Designing a nanobody against a betaproteobacterial methyltransferase

The surface we looked at was a stretch of strand, with a helix and several loops beside it, on a SAM-dependent methyltransferase from Betaproteobacteria. The binder covering it was a nanobody of 113 residues. All structures and all effects on binding were computed with a model, and none was measured.

Target sequence: MNTLPFSPAAERNQQPILDVLRQVLPAQGAALEIASGTGQHAVWFAAGLPGWTWQPTDFDASALPAIAARAAAAGLTRVLPPLRLDVLAPRWPADGPAFDDAPSRVFDAVYCANMLHIAPWATCAALMRGAARHLAPDGVLITYGPYLEDGVPTSPGNLDFDASLRARDPGWGLRRLADVAQEAQAAGLVLRERHGMPANNLLLVWAREPRAASPLHPSTPPSRSPDTPHAQNPQRPV

Starting nanobody: QVQLVESGGGLVQPGRSLRLSCAASGYTFRYYWLAWYRQAPGKQRELVASITYRGKTDYADSVKGRFTISRDNGKNTVYLQMNSLKPEDTAVYYCNVDALSYWGQGTQVTVSS

Predicted structure:
Amino acid sequence: MNTLPFSPAAERNQQPILDVLRQVLPAQGAALEIASGTGQHAVWFAAGLPGWTWQPTDFDASALPAIAARAAAAGLTRVLPPLRLDVLAPRWPADGPAFDDAPSRVFDAVYCANMLHIAPWATCAALMRGAARHLAPDGVLITYGPYLEDGVPTSPGNLDFDASLRARDPGWGLRRLADVAQEAQAAGLVLRERHGMPANNLLLVWAREPRAASPLHPSTPPSRSPDTPHAQNPQRPV
Amino acid sequence: QVQLVESGGGLVQPGRSLRLSCAASGYTFRYYWLAWYRQAPGKQRELVASITYRGKTDYADSVKGRFTISRDNGKNTVYLQMNSLKPEDTAVYYCNVDALSYWGQGTQVTVSS
């Protein structure tokens, strides 16, 4: 193997993403990366966040040796050995010890770039539910990529990209932010931050809603009530 | 059903100010990304201002320097202070929580001499 696989997109976006990660993330933590691909992000972010360990993953086992080789070439032991992980599997990872096995692993960040639009829609709900299961109490899920947004124009380039994705697979395509937010809410995650990124992309920060807060329930929200009780109980007398 | 209640709109002359407020039943705004949108007759709804959980603000270019979004977590309210109003600001204004597709009736702002 004389050369490692290369993503021009990862090279272009790694520094703008790192700049936001430094604003959003605490000084120390453990990160789980979903869909690490070439491993370029894992290496760049572990180098740029020296208090962080980075757990790369990909659903495609054939991607893992290159991720490991890239981390080794950079001398970065804080990039852990990559794992095969399919977000649709009931266990994360499905092969070998799962993160939920004792002793359990929790993460201060779950990071996923450029997966939601080039994977079946079901991976959105699966990502949200899996992140909610594995985040530390104050942890965040970070998703990055192109999105469709009500009230914000989509670039012609991203519209063409959306059309090309749908032509390749009818289950692919740019996702509406409102639809992604709905899946996040169903998993108990709320949008805390929306960062506009180059090329009409977004970096989105999701986190658990604390138990004491009134949760959002789009299918069964309370009607206009003058005395709104504690939201942890879904059955609420009127 | 989530209900968002916007208030504070009205008819004002150019150069004047208005302050919009928004509350939601059943929400605790503290933990959410919050935003104001507007929709003029015959136009698409547009994002005007947003504020993050930690208070970082962002604005459309057309309102930068004139509008200020703020949040009061103790009162569970998001505000839009609109200064130096122009006829182009005439629209129905809507608040939004968590980027969801739930909208109140909005509040009409009309800027006319």

Residues were numbered sequentially along each chain, without an antibody numbering scheme. In the starting model, the nanobody's W33 and Y53 made backbone hydrogen bonds with the target's strand at L191 and R192. CDR3 reached the helix around the target's A181, and framework residue L47 met the loop at the target's G151. Each trial made one change to the best design so far, which we called the reference.

Trial 1. L100D, in CDR3, was predicted to destabilize the complex severely. The leucine had rested against A181 and Q182 on the target's helix, and with aspartate the model could no longer place the nanobody reliably. A small charged group is costly to take out of water, so it was probably a poor substitute for a greasy side chain here.

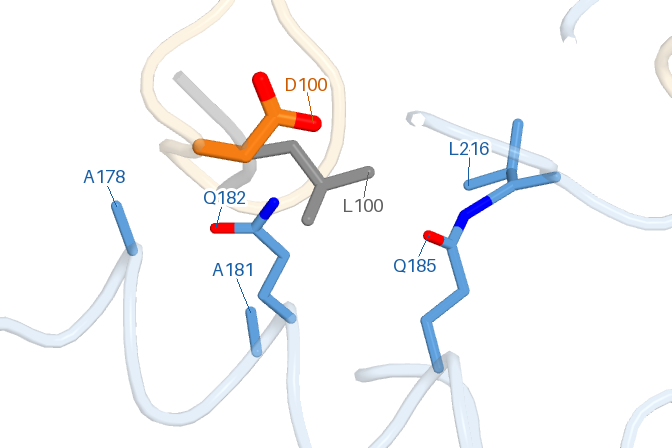
L100D, laid onto the earlier pose near the target's A181 and Q182, with the old side chain in gray, the new one in orange and target residues in blue. These views use one predicted model apiece and draw its polar contacts as dashes; the discussion ignores those that don't recur across predictions.

Trial 2. With Y53R, in CDR2, predicted affinity was far lower. The tyrosine had lain against the target's R192 and shared a backbone hydrogen bond with it, whereas the variant had no dependable binding geometry. Repulsion between two arginines was a plausible cause.

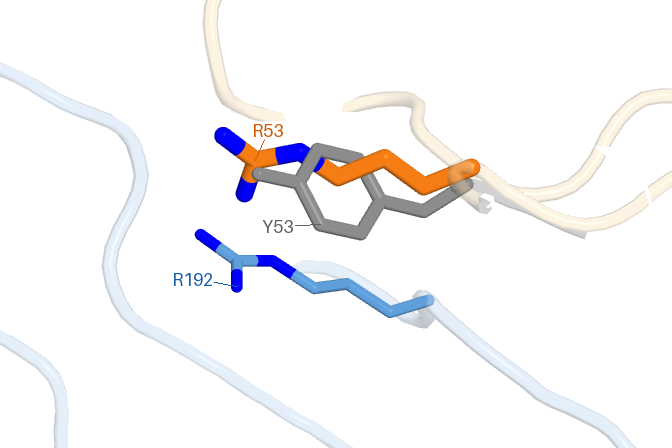
Y53R, laid onto the earlier pose beside the target's R192.

Trial 3. G26V, in CDR1, scored below the reference. The glycine had only grazed the target's S214 and P215, yet with valine the placement became uncertain. Such faint contacts explained little, though the loop may have needed a backbone shape that glycine adopts more easily than branched valine.

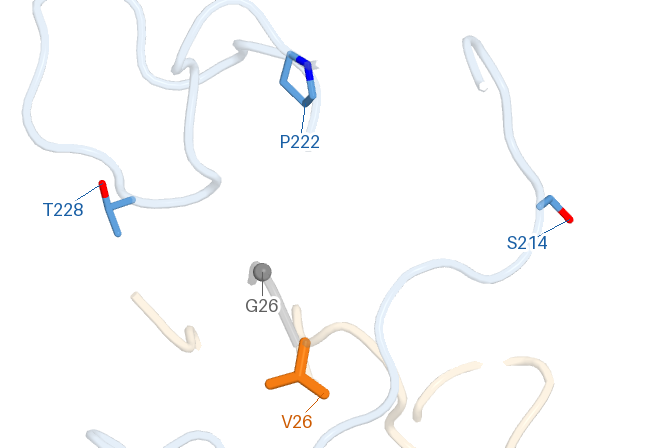
G26V, with the target's S214, P222 and T228.

Trial 4. S101R, in CDR3, lowered predicted affinity. The serine had just brushed the target's D150, R176 and A178, while the arginine lay along A181, Q182 and Q185 and hydrogen-bonded to Q185. The nanobody shifted, and its A99 gained contact with the target's L191. But its L100 lost the helix, and its D98 left the target's V190. The new contacts apparently did not repay the ones they displaced.

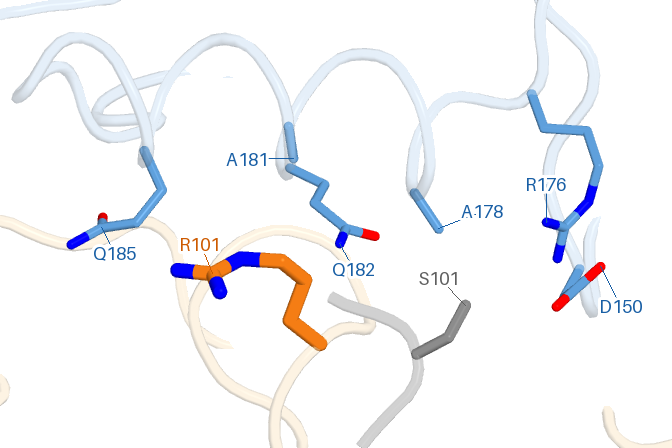
S101R, with target residues including A181, Q182 and Q185.

Trial 5. Y31W, in CDR1, was predicted to stabilize the complex, and we carried it forward in a new reference. Both rings sat against the target's P210 and A213. With the partners unchanged, the explanation was tentative: the broader tryptophan may have covered these small nonpolar residues more fully.

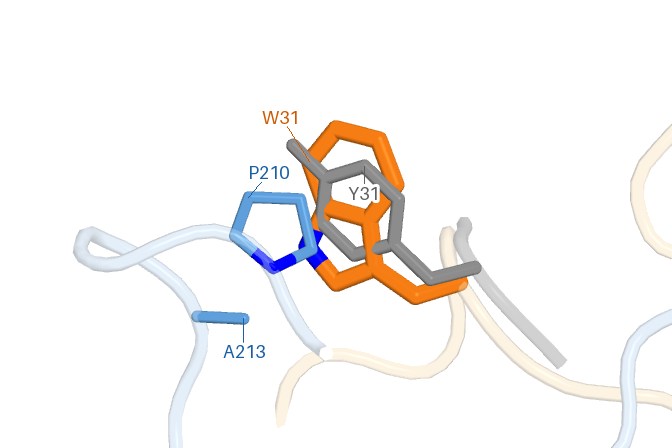
Y31W, beside the target's P210 and A213.

Trial 6. R54Q, in CDR2, scored far below the reference. The arginine had formed a salt bridge with the target's E193, and the glutamine variant could not be placed with confidence. Glutamine can make hydrogen bonds but carries no charge, which suggested that the charge pairing helped to hold this design in position.

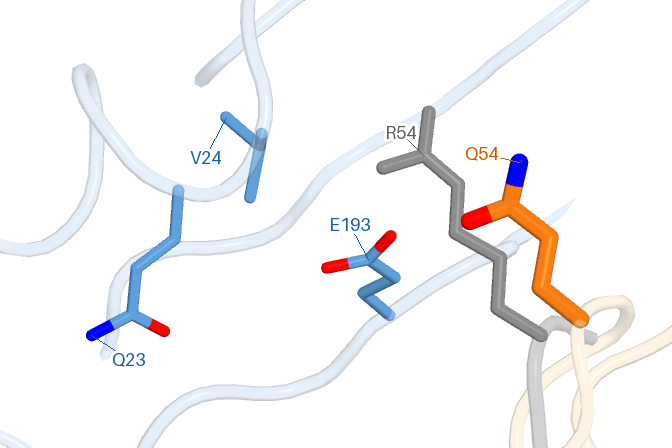
R54Q, with the target's Q23, V24 and E193.

Trial 7. Predicted affinity was higher with D98N, in CDR3, so this change joined Y31W in the reference. Aspartate and asparagine both touched the target's V190 and hydrogen-bonded to the backbone of L191, so the contacts alone did not account for the gain. One reading was that a neutral amide kept the bond while being easier to bury beside a valine.

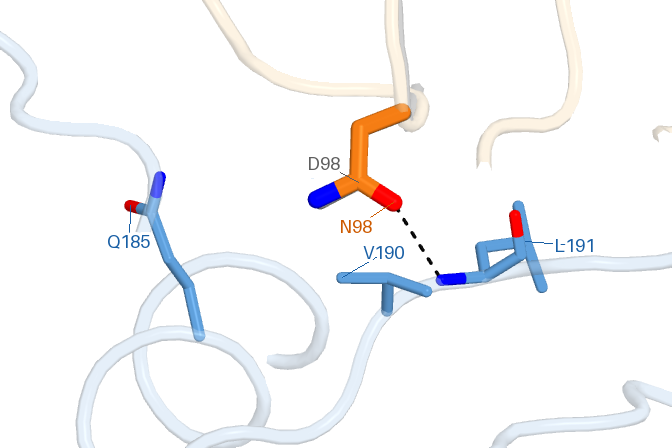
D98N near the target's Q185, V190 and L191, with the old binder laid onto the new pose.

Trial 8. W33G, in CDR1, sharply reduced predicted affinity. The tryptophan had covered the target's L191 and R194 while its backbone bonded to L191. With glycine, no reliable arrangement emerged. Glycine could in principle make the same backbone bond, so the missing ring, perhaps along with added flexibility, was the likely problem.

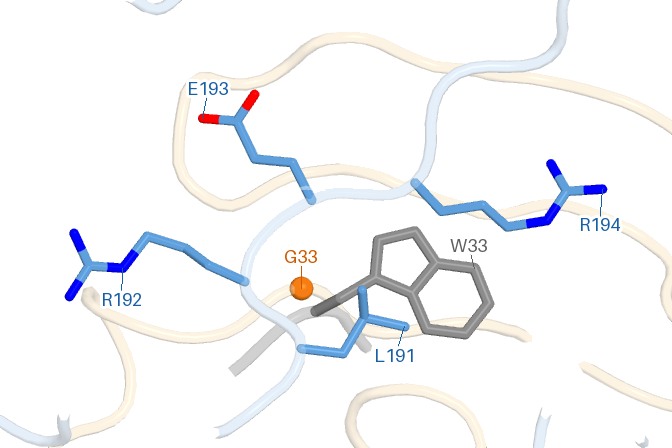
W33G, beside the target's strand from L191 to R194.

Trial 9. Y53D, in CDR2, scored about level with the reference and was not kept. Like the tyrosine, the aspartate touched the target's R192, and it added a salt bridge there. The nanobody shifted, and the backbone of its W31 also bonded to R192. However, the new negative charge sat close to the target's E193, so attraction and repulsion may have roughly cancelled.

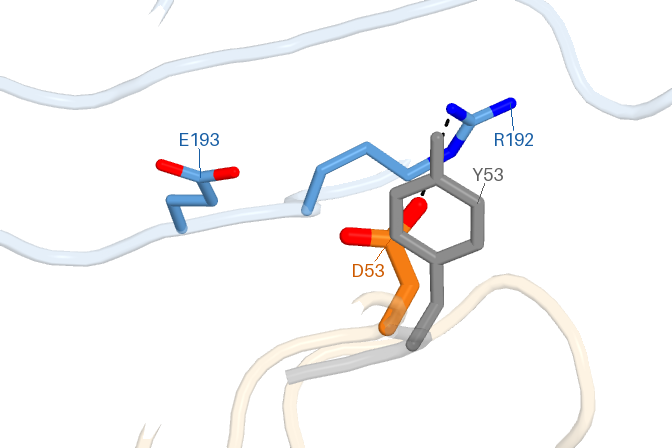
Y53D, with the target's R192 and E193.

Trial 10. For T52V, in CDR2, the prediction was a strongly destabilized complex. Threonine and valine both lay against the target's E193, and the contacts offered no clear explanation. The two are nearly the same shape, so we could only infer that a hydroxyl suited this charged neighbourhood better than a methyl group did.

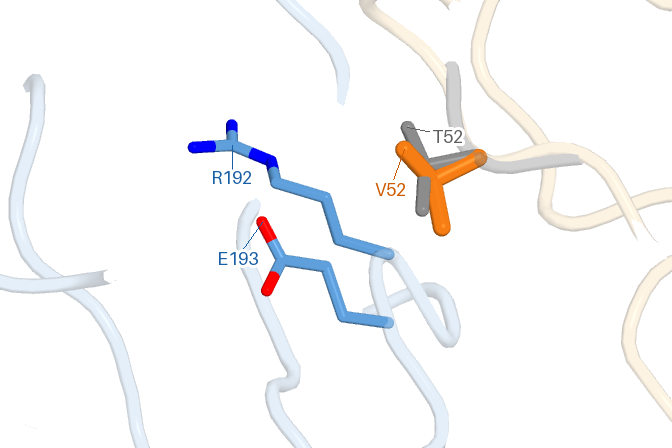
T52V near the target's R192 and E193, with the old binder laid onto the new pose.

Trial 11. Y53R, now tried alongside Y31W and D98N, scored far below the reference. The tyrosine's contact with the target's R192 again gave way to an uncertain placement. Since aspartate had been tolerated here, losing the ring was unlikely to be the whole cause, and a positive charge facing R192 remained the simplest interpretation.

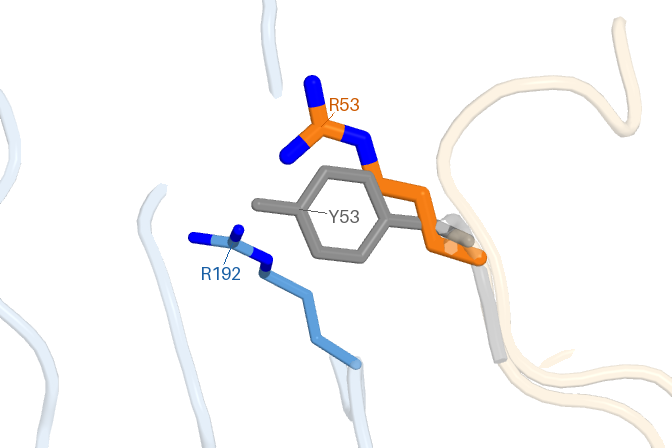
Y53R, next to the target's R192.

Trial 12. T28Y, in CDR1, left predicted affinity essentially unchanged, and the reference stayed as it was. The threonine had no consistent partner, while the tyrosine reached the target's A213. As the nanobody shifted, its Y53 gained contact with the target's E193 and its framework Y37 lost contact with G151. The gains and the loss seemed to balance.

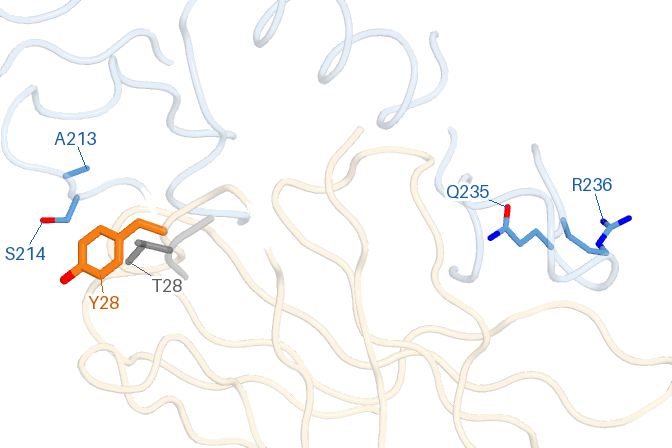
T28Y, with target residues including A213 and S214.

Trial 13. W33H, in CDR1, gave a much lower predicted affinity. Histidine kept the backbone bond to the target's L191 and still touched L191 and R194. The nanobody's R54 even gained a hydrogen bond to the backbone of the target's Q23, and its D58 a salt bridge with R194, although its Y37 lost G151. Taken with the glycine result, this suggested that the site needed the large nonpolar face of tryptophan, which a smaller, more polar ring could not supply.

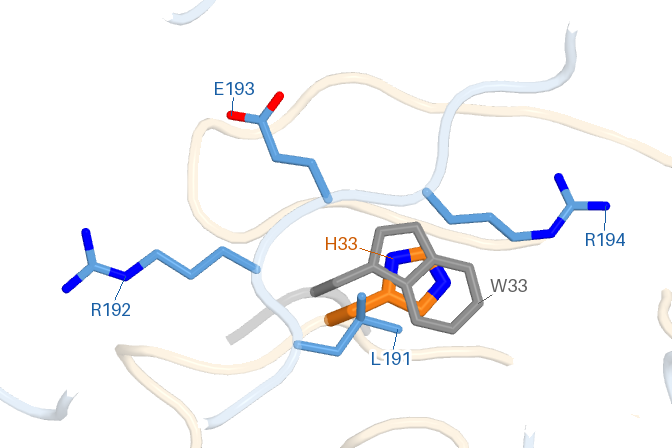
W33H, against the target's strand from L191 to R194.

Trial 14. Y32R, in CDR1, was predicted to stabilize the complex greatly, and it was carried forward. The tyrosine had touched the target's V190 and E209, with a hydrogen bond to E209. Arginine kept the V190 contact and formed a salt bridge with E209, plausibly because it offers a hydrocarbon stem and a charged tip. The nanobody also shifted, bringing its Y27 against the target's Q185 with a new hydrogen bond, which may have contributed.

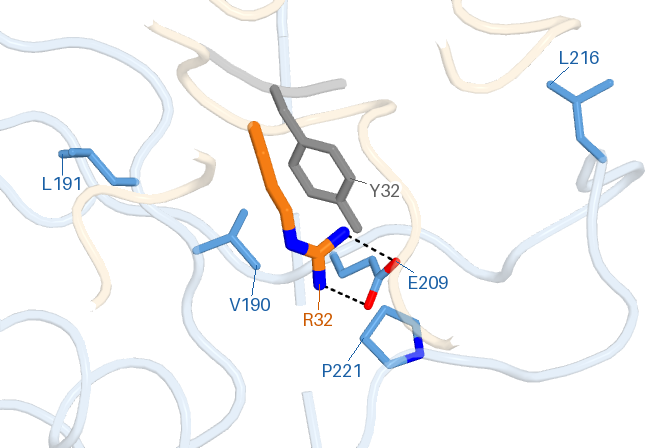
Y32R, with target residues including V190 and E209.

The best design overall therefore carried Y31W, D98N and Y32R. It scored far above the starting nanobody, and its interface was modelled with confidence.

Final nanobody: QVQLVESGGGLVQPGRSLRLSCAASGYTFRWRWLAWYRQAPGKQRELVASITYRGKTDYADSVKGRFTISRDNGKNTVYLQMNSLKPEDTAVYYCNVNALSYWGQGTQVTVSS

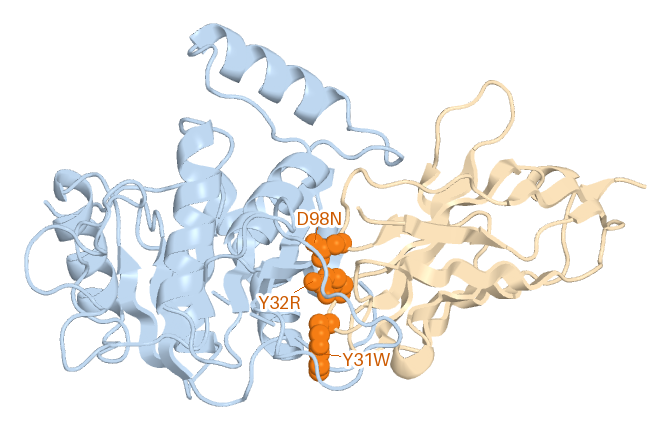
The whole final complex, with the target in pale blue, the binder in pale orange and the side chains that differ from the start as orange spheres.

So what did this target want? The predictions favored a binder anchored along the target's strand, with tryptophan at binder position 33 over L191 and R194, and neutral asparagine at 98 bonding to the L191 backbone. Around that core they favored tryptophan at 31 against the target's P210, arginine at 32 opposite E209, and leucine at 100 on the helix. Near the target's E193 they preferred threonine at 52 and arginine at 54, although the latter's salt bridge was not among the final contacts. Position 53 accepted tyrosine or aspartate beside the target's R192. The binder's L47 and A99 also stayed in contact, but were never varied.

The predictions argued against a smaller residue at 33, valine at 26 or 52, glutamine at 54, aspartate at 100, and arginine at 53 or 101. Added contacts alone were a poor guide, and the changes that raised predicted affinity all refined positions that already lay against the target.